# A two-helix grip on a DUF6471 domain

Our target is a DUF6471 domain-containing protein from Alteromonadaceae: MDRNQWRMAVQRIVRSEMSIRGVKYQGLSDRLAEVGIDQTADNLRNKVNKGILGADLLLQILFVLNARALSVETIASVLDEHE

Our starting point is a 69-residue minibinder: SEQTRRRILAEFERKFEELVEEARQAEEEVRRQAGSDGEEEKLLAEILMRALEKYSALMSQMQAALASQ

The two are predicted to dock like this:
């Protein structure tokens, strides 16, 4: 699995979880601020869109979105039908 | 029991915080050590992949423990 596929998978995971929860980037920014993480909505949108999201921030995003049931099979299916 | 449920959630939160710090430290080490931009990008992608796998395993463990209550 190459680097671009991982960046796209991360982008799809974050966007999917936001959609499930009905959370837009300002809402995400607000949730992160509640746990002490300062990221503006514009910064979050840019990082997700360009695939420049660090692993630590990704985990915090998943946590504040209350993301559940991210299995190995779910991650593989987000990376498309190759795995 | 509610006390047991609280213990399960607290253990998850502790392990989650450890996972976040582990990822942060790994990324810092990669940026200090990587000899080329290509090597750095490959190593950062590996950290992302491992972080997602560990998070998913941790969530599965928490869900299984809560379901057994």
């Amino acid at each position: 699995m190459d680097r671009n596929q991982w960046r796209m998978a991360v982008q799809r995971i974050v966007r999917s979880e936001m959609s499930i929860r009905g959370v837009k980037y300002q809402g995400l920014s607000d949730r992160l601020a509640e746990v002490g993480i300062d990221q503006t909505a514009d910064n979050l949108r840019n990082k997700v869109n360009k695939g420049i999201l660090g692993a630590d921030l990704l985990l915090q995003i998943l946590f504040v979105l209350n993301a559940r049931a991210l299995s190995v099979e779910t991650i593989a299916s987000v990376l498309d039908e190759h795995e | 029991s509610e006390q047991t449920r609280r213990r399960i959630l607290a253990e998850f939160e502790r392990k989650f915080e450890e996972l976040v710090e582990e990822a942060r430290q790994a990324e810092e080490e990669v940026r200090r050590q990587a000899g080329s931009d290509g090597e750095e990008e490959k190593l950062l992608a590996e950290i992302l992949m491992r972080a997602l796998e560990k998070y998913s395993a941790l969530m599965s463990q928490m869900q299984a423990a809560l379901a057994s209550q």

The site is mostly helical. Its hydrophobic middle, formed by the target's Ala55, Leu58, Leu59, Leu62 and Phe63, meets both of the binder's first two helices. Around it lie the target's Arg3, Trp6, Arg7 and Asp56, and a loop carrying Arg68.

Nobody has measured binding here, so every structure and effect we discuss comes from a prediction model. A script picks edits to the binder, and we compare each candidate with the reference, the best design so far.

## Along the second helix

We begin with E53R and S56N. The binder's Glu53 has no steady partner, and its Ser56 grazes the target's Leu70 and Ile75. The candidate likely ranks alongside the reference in predicted binding. Arg53 brushes the target's Leu79 and Asn56 rests on its Ala69, while binder Glu41 loses a salt bridge to target Arg3. We keep neither edit.

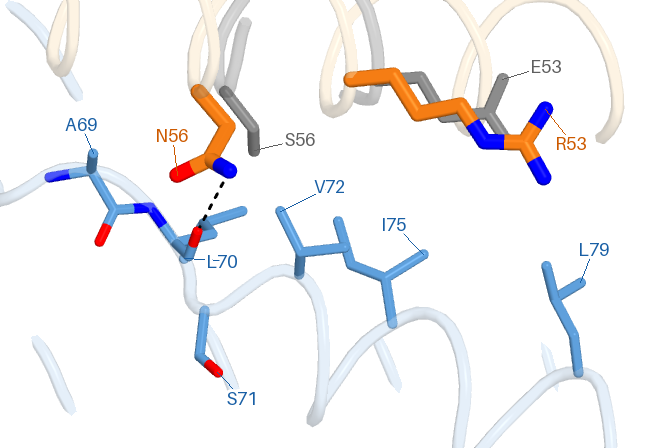
S56N and E53R near the target's Ala69, Leu70 and Leu79, with old side chains gray, new ones orange and target residues blue. These views use one predicted model apiece and draw its polar contacts as dashes; the text counts only contacts that most of the models share.

Next come E41R and E53D, replacing the free Glu53 and the glutamate that pairs with the target's Arg3 and Arg7. In the model, the binder appears to bind far less tightly. No reliable pose emerges, plausibly because Arg41 brings positive charge up to two arginines.

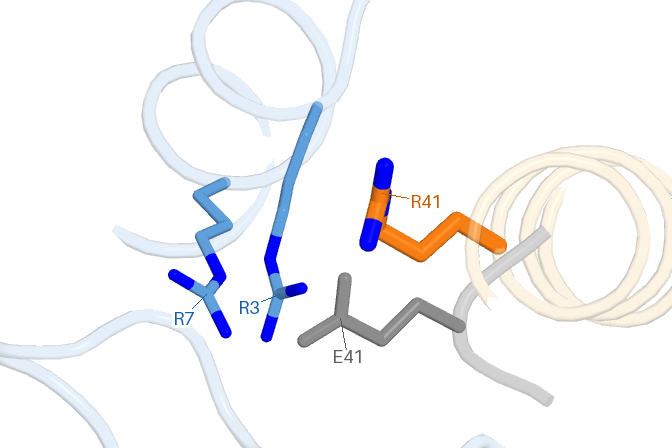
E41R beside the target's Arg3 and Arg7.

Now take L19W and M59H. Binder Leu19 lies against target Leu59, and binder Met59 against target Arg68. The predicted verdict is sharply reduced binding. The binder shifts, with Trp19 only skimming the target's Leu59 and His59 its Asn66. The rings may fit poorly where flexible chains sat.

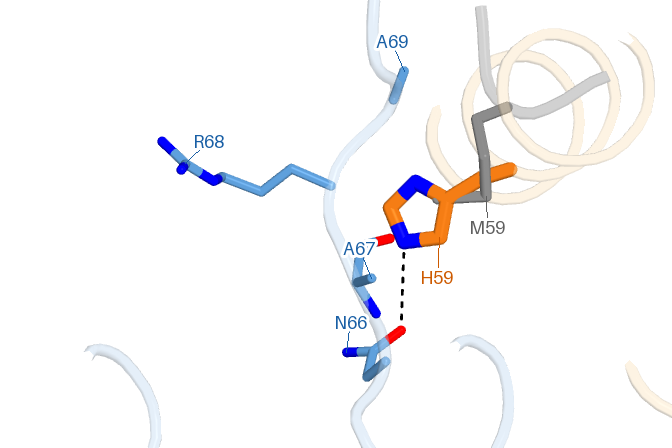
M59H by the target's Asn66 and Arg68.

K42R, at a position without steady contacts, joins S56N beside the target's Leu70. This candidate likely ranks level with the reference in predicted binding. Arg42 grazes the target's Met1, and Asn56 hydrogen-bonds to its Leu70 backbone, to no clear benefit.

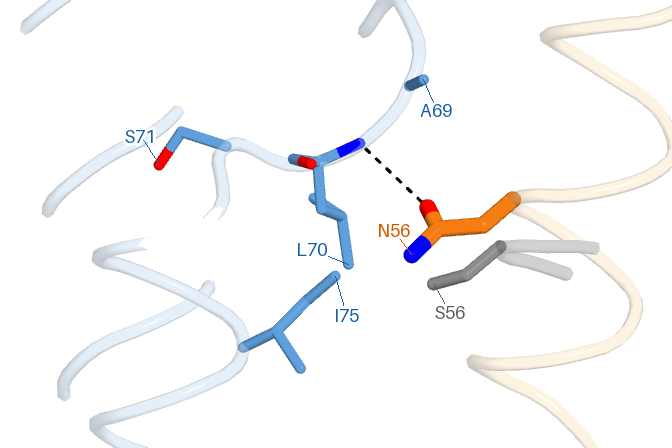
S56N near the target's Ala69 and Leu70.

## The hydrophobic middle and its borders

F12T and F16E remove two binder rings. Both touch the target's Phe63, and Phe16 also covers its Leu59 and Gln60. The modelled binder appears to hold on just as tightly. Thr12 loses contact, but Glu16 still meets Phe63 and forms a salt bridge with the target's Arg68, perhaps offsetting the lost packing.

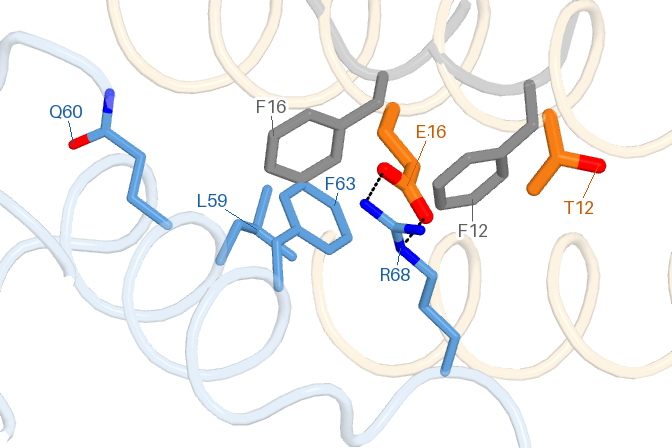
F12T and F16E near the target's Phe63 and Arg68.

Consider R24N and Y55R. Binder Arg24 pairs with target Asp56. Binder Tyr55 lies against the target's Leu59, Leu62 and Leu70 and hydrogen-bonds to its Ala67 backbone. The computed verdict is greatly reduced binding. The pose becomes uncertain; putting a charge among leucines is probably costly, as may be losing the salt bridge.

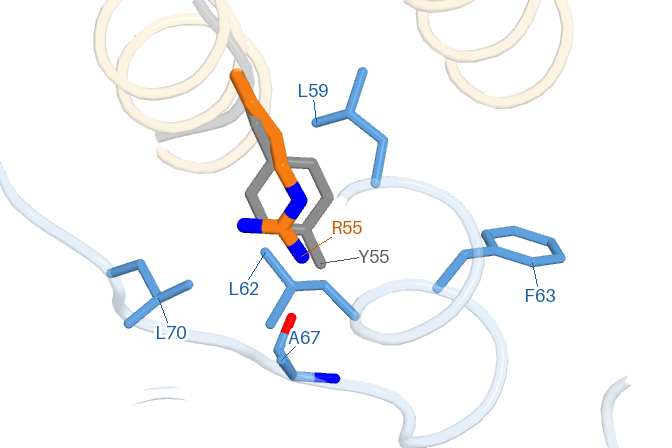
Y55R laid onto the earlier pose, among the target's Leu59, Leu62 and Leu70.

Here we combine M49L, S56N and M62R. Binder Met49 touches target Trp6, Ser56 grazes the target's Leu70, and Met62 has no steady partner. Predicted binding likely ranks with the reference's. Leu49 keeps the Trp6 contact, Asn56 bonds to the Leu70 backbone, and Arg62 brushes target Ala67, while Tyr55 slips off Leu70. These may be roughly even trades.

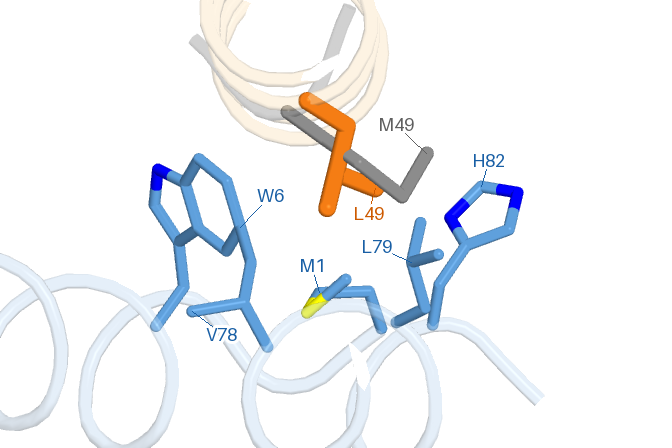
M49L beside the target's Trp6 and Leu79.

F12H and L48A alter the ring on the target's Phe63 and the leucine on its Ala55 and Leu58. The binder appears to bind as tightly as before in the prediction. His12 makes no steady contact and Ala48 keeps only Ala55, suggesting that neither original side chain is essential.

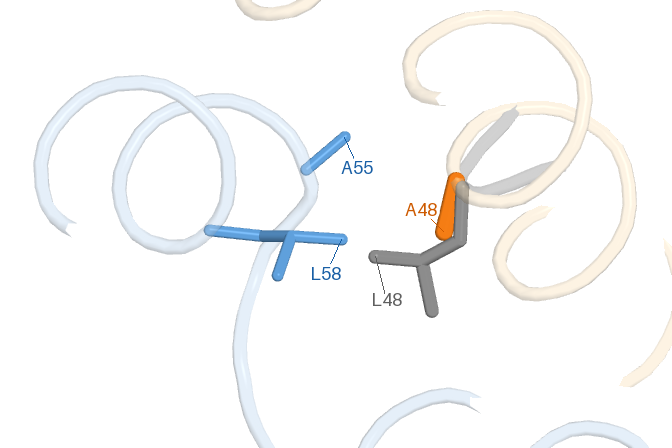
L48A near the target's Ala55 and Leu58, with the old binder laid onto the new pose.

## Around the target's Ala55 and its charged neighbors

E27V accompanies E41R, which faces the target's Arg3 and Arg7. Binder Glu27 sits on the target's Gly54 and Ala55, accepting a backbone hydrogen bond from Ala55 despite the like charge of nearby Asp56. The predicted verdict is much weaker binding. The model finds no dependable pose. Valine cannot make that side-chain bond, and charge repulsion at position 41 is again a suspect.

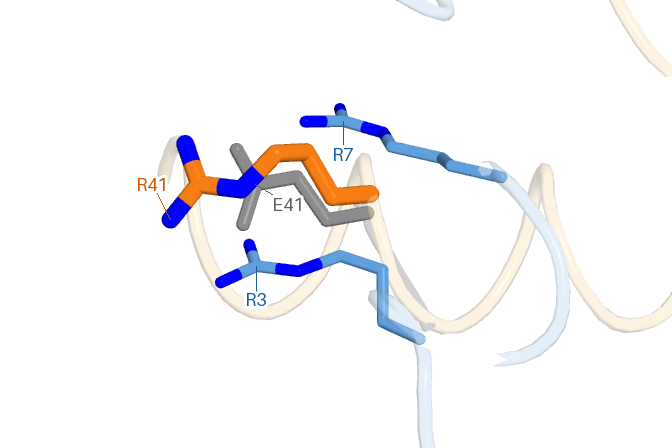
E41R laid onto the earlier pose, by the target's Arg3 and Arg7.

Now we try I47M, L48W and S56T. Ile47 grazes the target's Ala55, Leu48 covers its Ala55 and Leu58, and Ser56 brushes its Leu70. Predicted binding likely ranks far below the reference's. Met47 meets target Ala55, Thr56 meets Ala69, and Trp48 reaches Trp6, Val10 and Leu53. Yet the binder's Arg24 loses its salt bridge and its Glu27 loses packing, so the added bulk may push the first helix away.

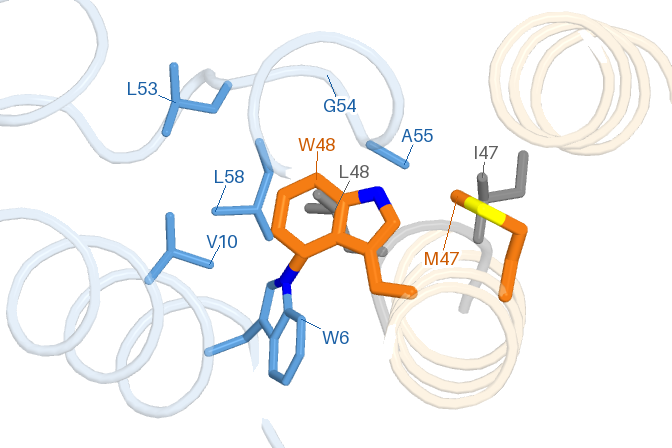
L48W and I47M near the target's Trp6, Val10 and Ala55.

R24Q, E41Q and Y55F alter the binder's links to the target's Asp56, its Arg3 and Arg7, and its Ala67 backbone. In the model, this binder appears to bind far less tightly. Each new residue keeps some packing, but the salt bridges and the tyrosine's hydrogen bond vanish. Shape alone seems insufficient, though we cannot divide the cost.

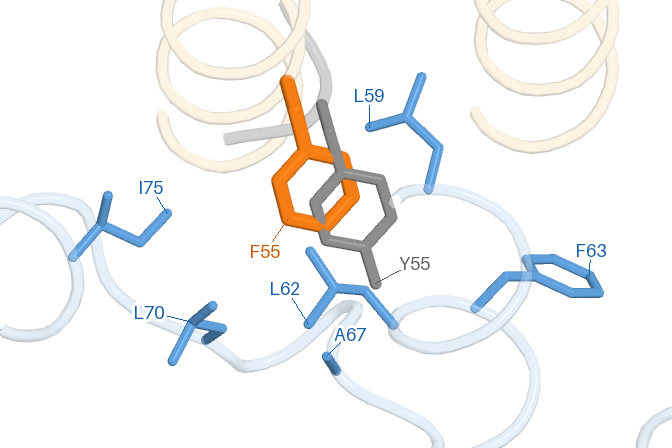
Y55F near the target's Leu59, Leu62 and Ala67.

R24Y, E27Y and E41Q remove the charges facing the target's Asp56, Ala55 backbone and Arg3. The computed verdict is a steep drop in binding. No convincing pose remains, perhaps because tyrosines crowd this edge while its polar links disappear.

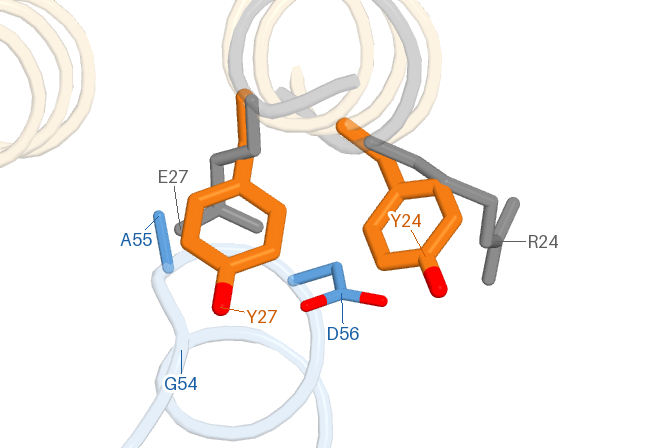
R24Y and E27Y laid onto the earlier pose, by the target's Gly54, Ala55 and Asp56.

## From the Arg68 loop across to Trp6

Take E13A and Q63D. Glu13 has no steady partner, and Gln63 skims the target's Arg68 and Ala69. The candidate likely ranks above the reference in predicted binding. Asp63 forms a salt bridge with Arg68, and Tyr55 gains a hydrogen bond to the target's Leu62 backbone, although Glu41 loses its salt bridges. Ala13 stays out of contact, so the new charge pair is the likelier cause. This becomes our reference.

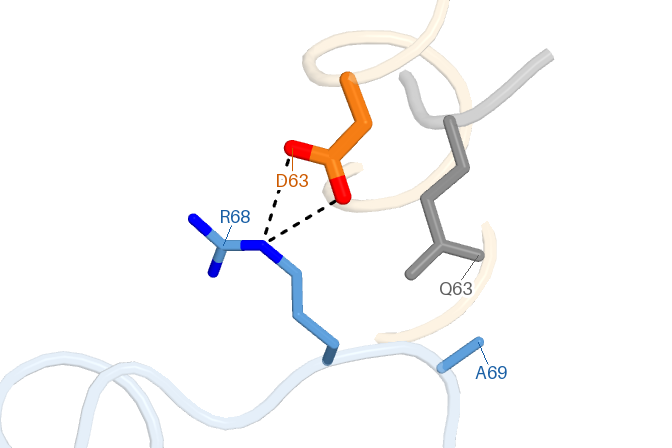
Q63D beside the target's Arg68 and Ala69.

F16W and L48W enlarge the residues on the target's Leu59, Gln60 and Phe63, and on its Leu58. The modelled binder appears to grip far less tightly. Trp16 retains only Phe63, while Trp48 presses against the target's Trp6, Arg7 and Val10. Again, extra bulk seems to unsettle the fit.

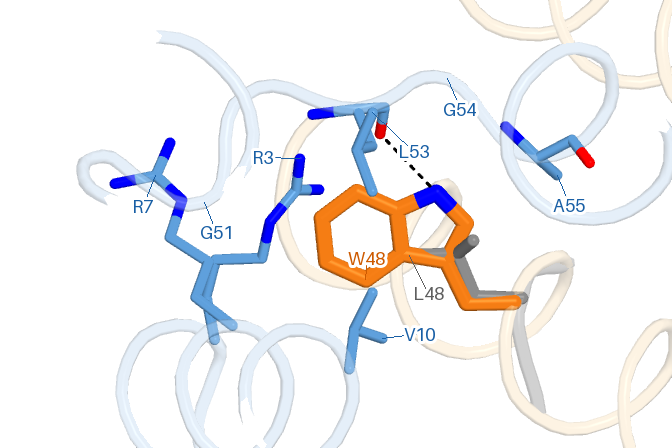
L48W near the target's Arg7, Val10 and Ala55, with the old binder laid onto the new pose.

F16W, at the same Phe63 patch, now pairs with M59L, which replaces the methionine on target Arg68. The predicted verdict is reduced binding. Trp16 hydrogen-bonds to the target's Leu59 backbone, but binder Leu19 loses its packing there, and the binder's new Leu59 merely grazes target Leu70. The lost packing may outweigh the bond.

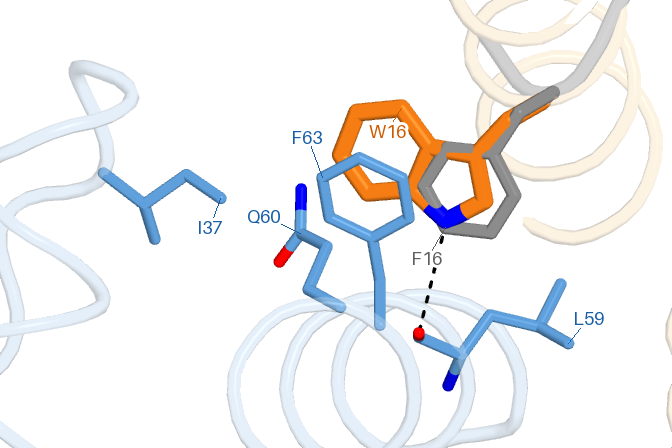
F16W near the target's Leu59, Gln60 and Phe63, with the old binder laid onto the new pose.

Next are L48G and S56N. Leu48 touches the target's Leu58, and Ser56 by now hydrogen-bonds to its Leu70 backbone. Predicted binding likely ranks above the reference's. Asn56 keeps that bond and adds packing. Gly48 makes little contact, but binder Leu52 now reaches target Trp6, and Met49 reaches target Met1. Removing bulk may let the helix settle, though the edits are not separated here. We carry both forward.

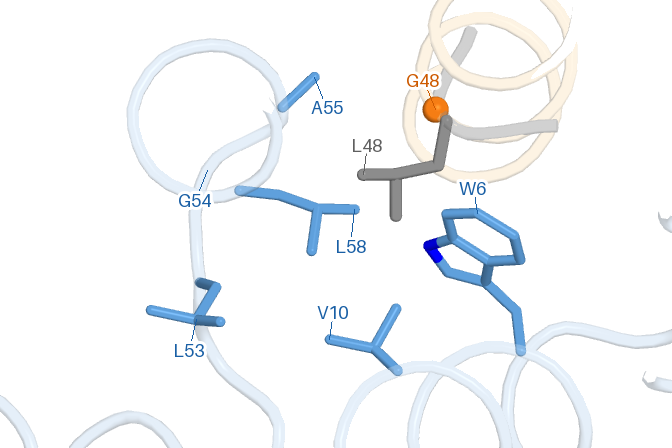
L48G near the target's Trp6, Ala55 and Leu58.

F16A and D63P replace the ring on the target's Leu59, Gln60 and Phe63, and the aspartate paired with its Arg68. The binder appears to bind far less tightly in the prediction. Ala16 touches only Phe63, and the salt bridge is gone. Proline may also distort the helix.

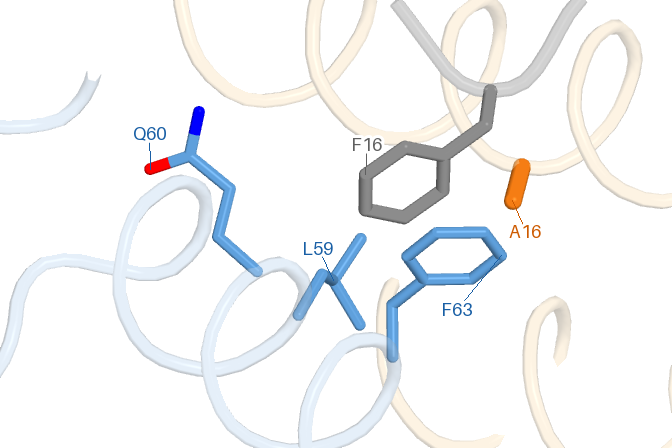
F16A near the target's Leu59, Gln60 and Phe63.

R24H, E27V and Y55W change the residues on the target's Asp56, on its Ala55, and against its Leu62 and Ala67 backbones. The computed verdict is severely reduced binding. There is no trustworthy pose, conceivably because the backbone hydrogen bonds of both Glu27 and Tyr55 are disrupted.

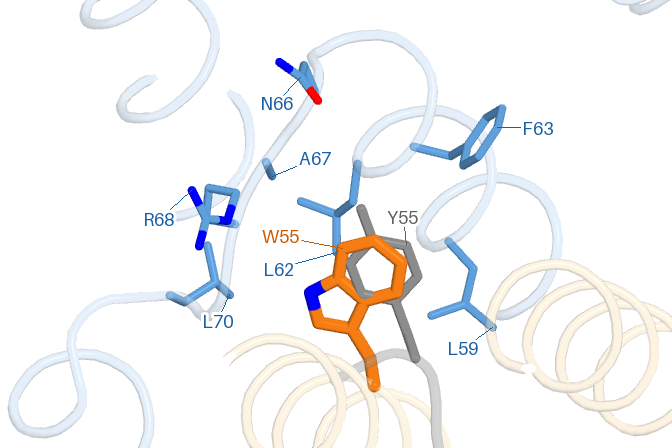
Y55W near the target's Leu62, Phe63 and Ala67.

Now consider M49L, E53R and K54T. Met49 touches the target's Met1, Trp6 and Val72, Glu53 grazes its Val72, and Lys54 has no steady partner. The candidate likely ranks above the reference in predicted binding. Leu49 nestles among the target's Trp6, Ile75, Ala76 and Leu79, Arg53 forms a salt bridge with its Glu73, and Thr54 stays free. M49L and E53R each appeared earlier without a gain, so they may need each other or the intervening edits. We keep all three.

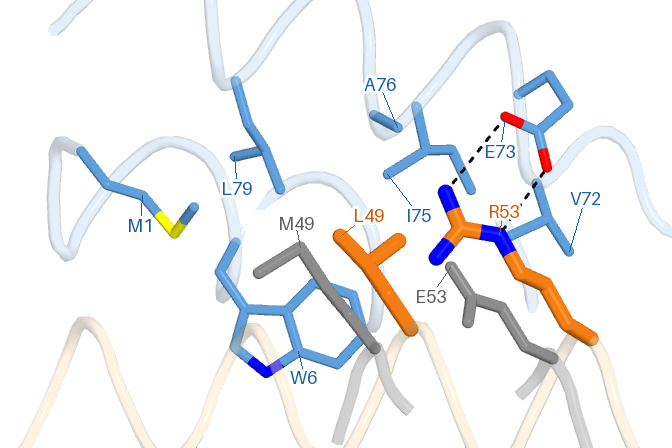
M49L and E53R near the target's Trp6, Glu73 and Leu79.

## What this surface asks of a binder

That candidate is the best overall, predicted to bind far better than the start, with a confidently modelled interface. It carries E13A, L48G, M49L, E53R, K54T, S56N and Q63D: SEQTRRRILAEFARKFEELVEEARQAEEEVRRQAGSDGEEEKLLAEIGLRALRTYNALMSQMDAALASQ

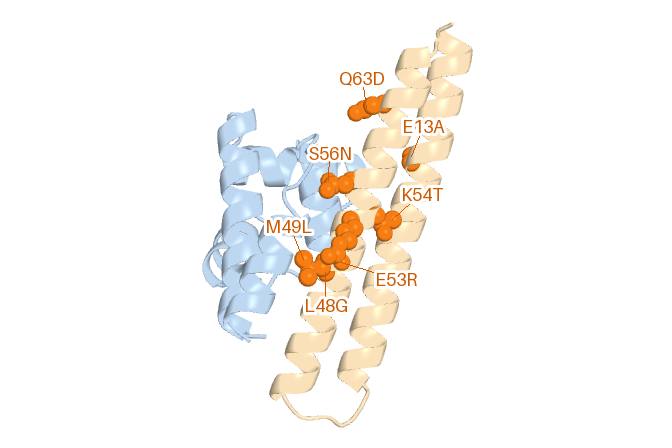
The final complex, target pale blue and binder pale orange, with side chains that differ from the start as orange spheres.

The predictions favor a hydrophobic center, with the binder's Phe16, Leu19, Val20 and Tyr55 around the target's Leu59, and its Leu49 and Leu52 on the target's Trp6. Position 48 does best small, and Phe12 appears dispensable. They also favor hydrogen bonds to the target's backbone from Glu27, Tyr55 and Asn56, and opposite charges at the rim: binder Asp63 for target Arg68, and binder Arg53 for target Glu73.

They argue against tryptophan at binder positions 16, 19, 48 and 55, arginine at 41, and proline at 63. Every candidate replacing Arg24, Glu27, Glu41 or Tyr55 is predicted to bind far less well. Those edits always come in combination, so the cautious choice is to keep all four.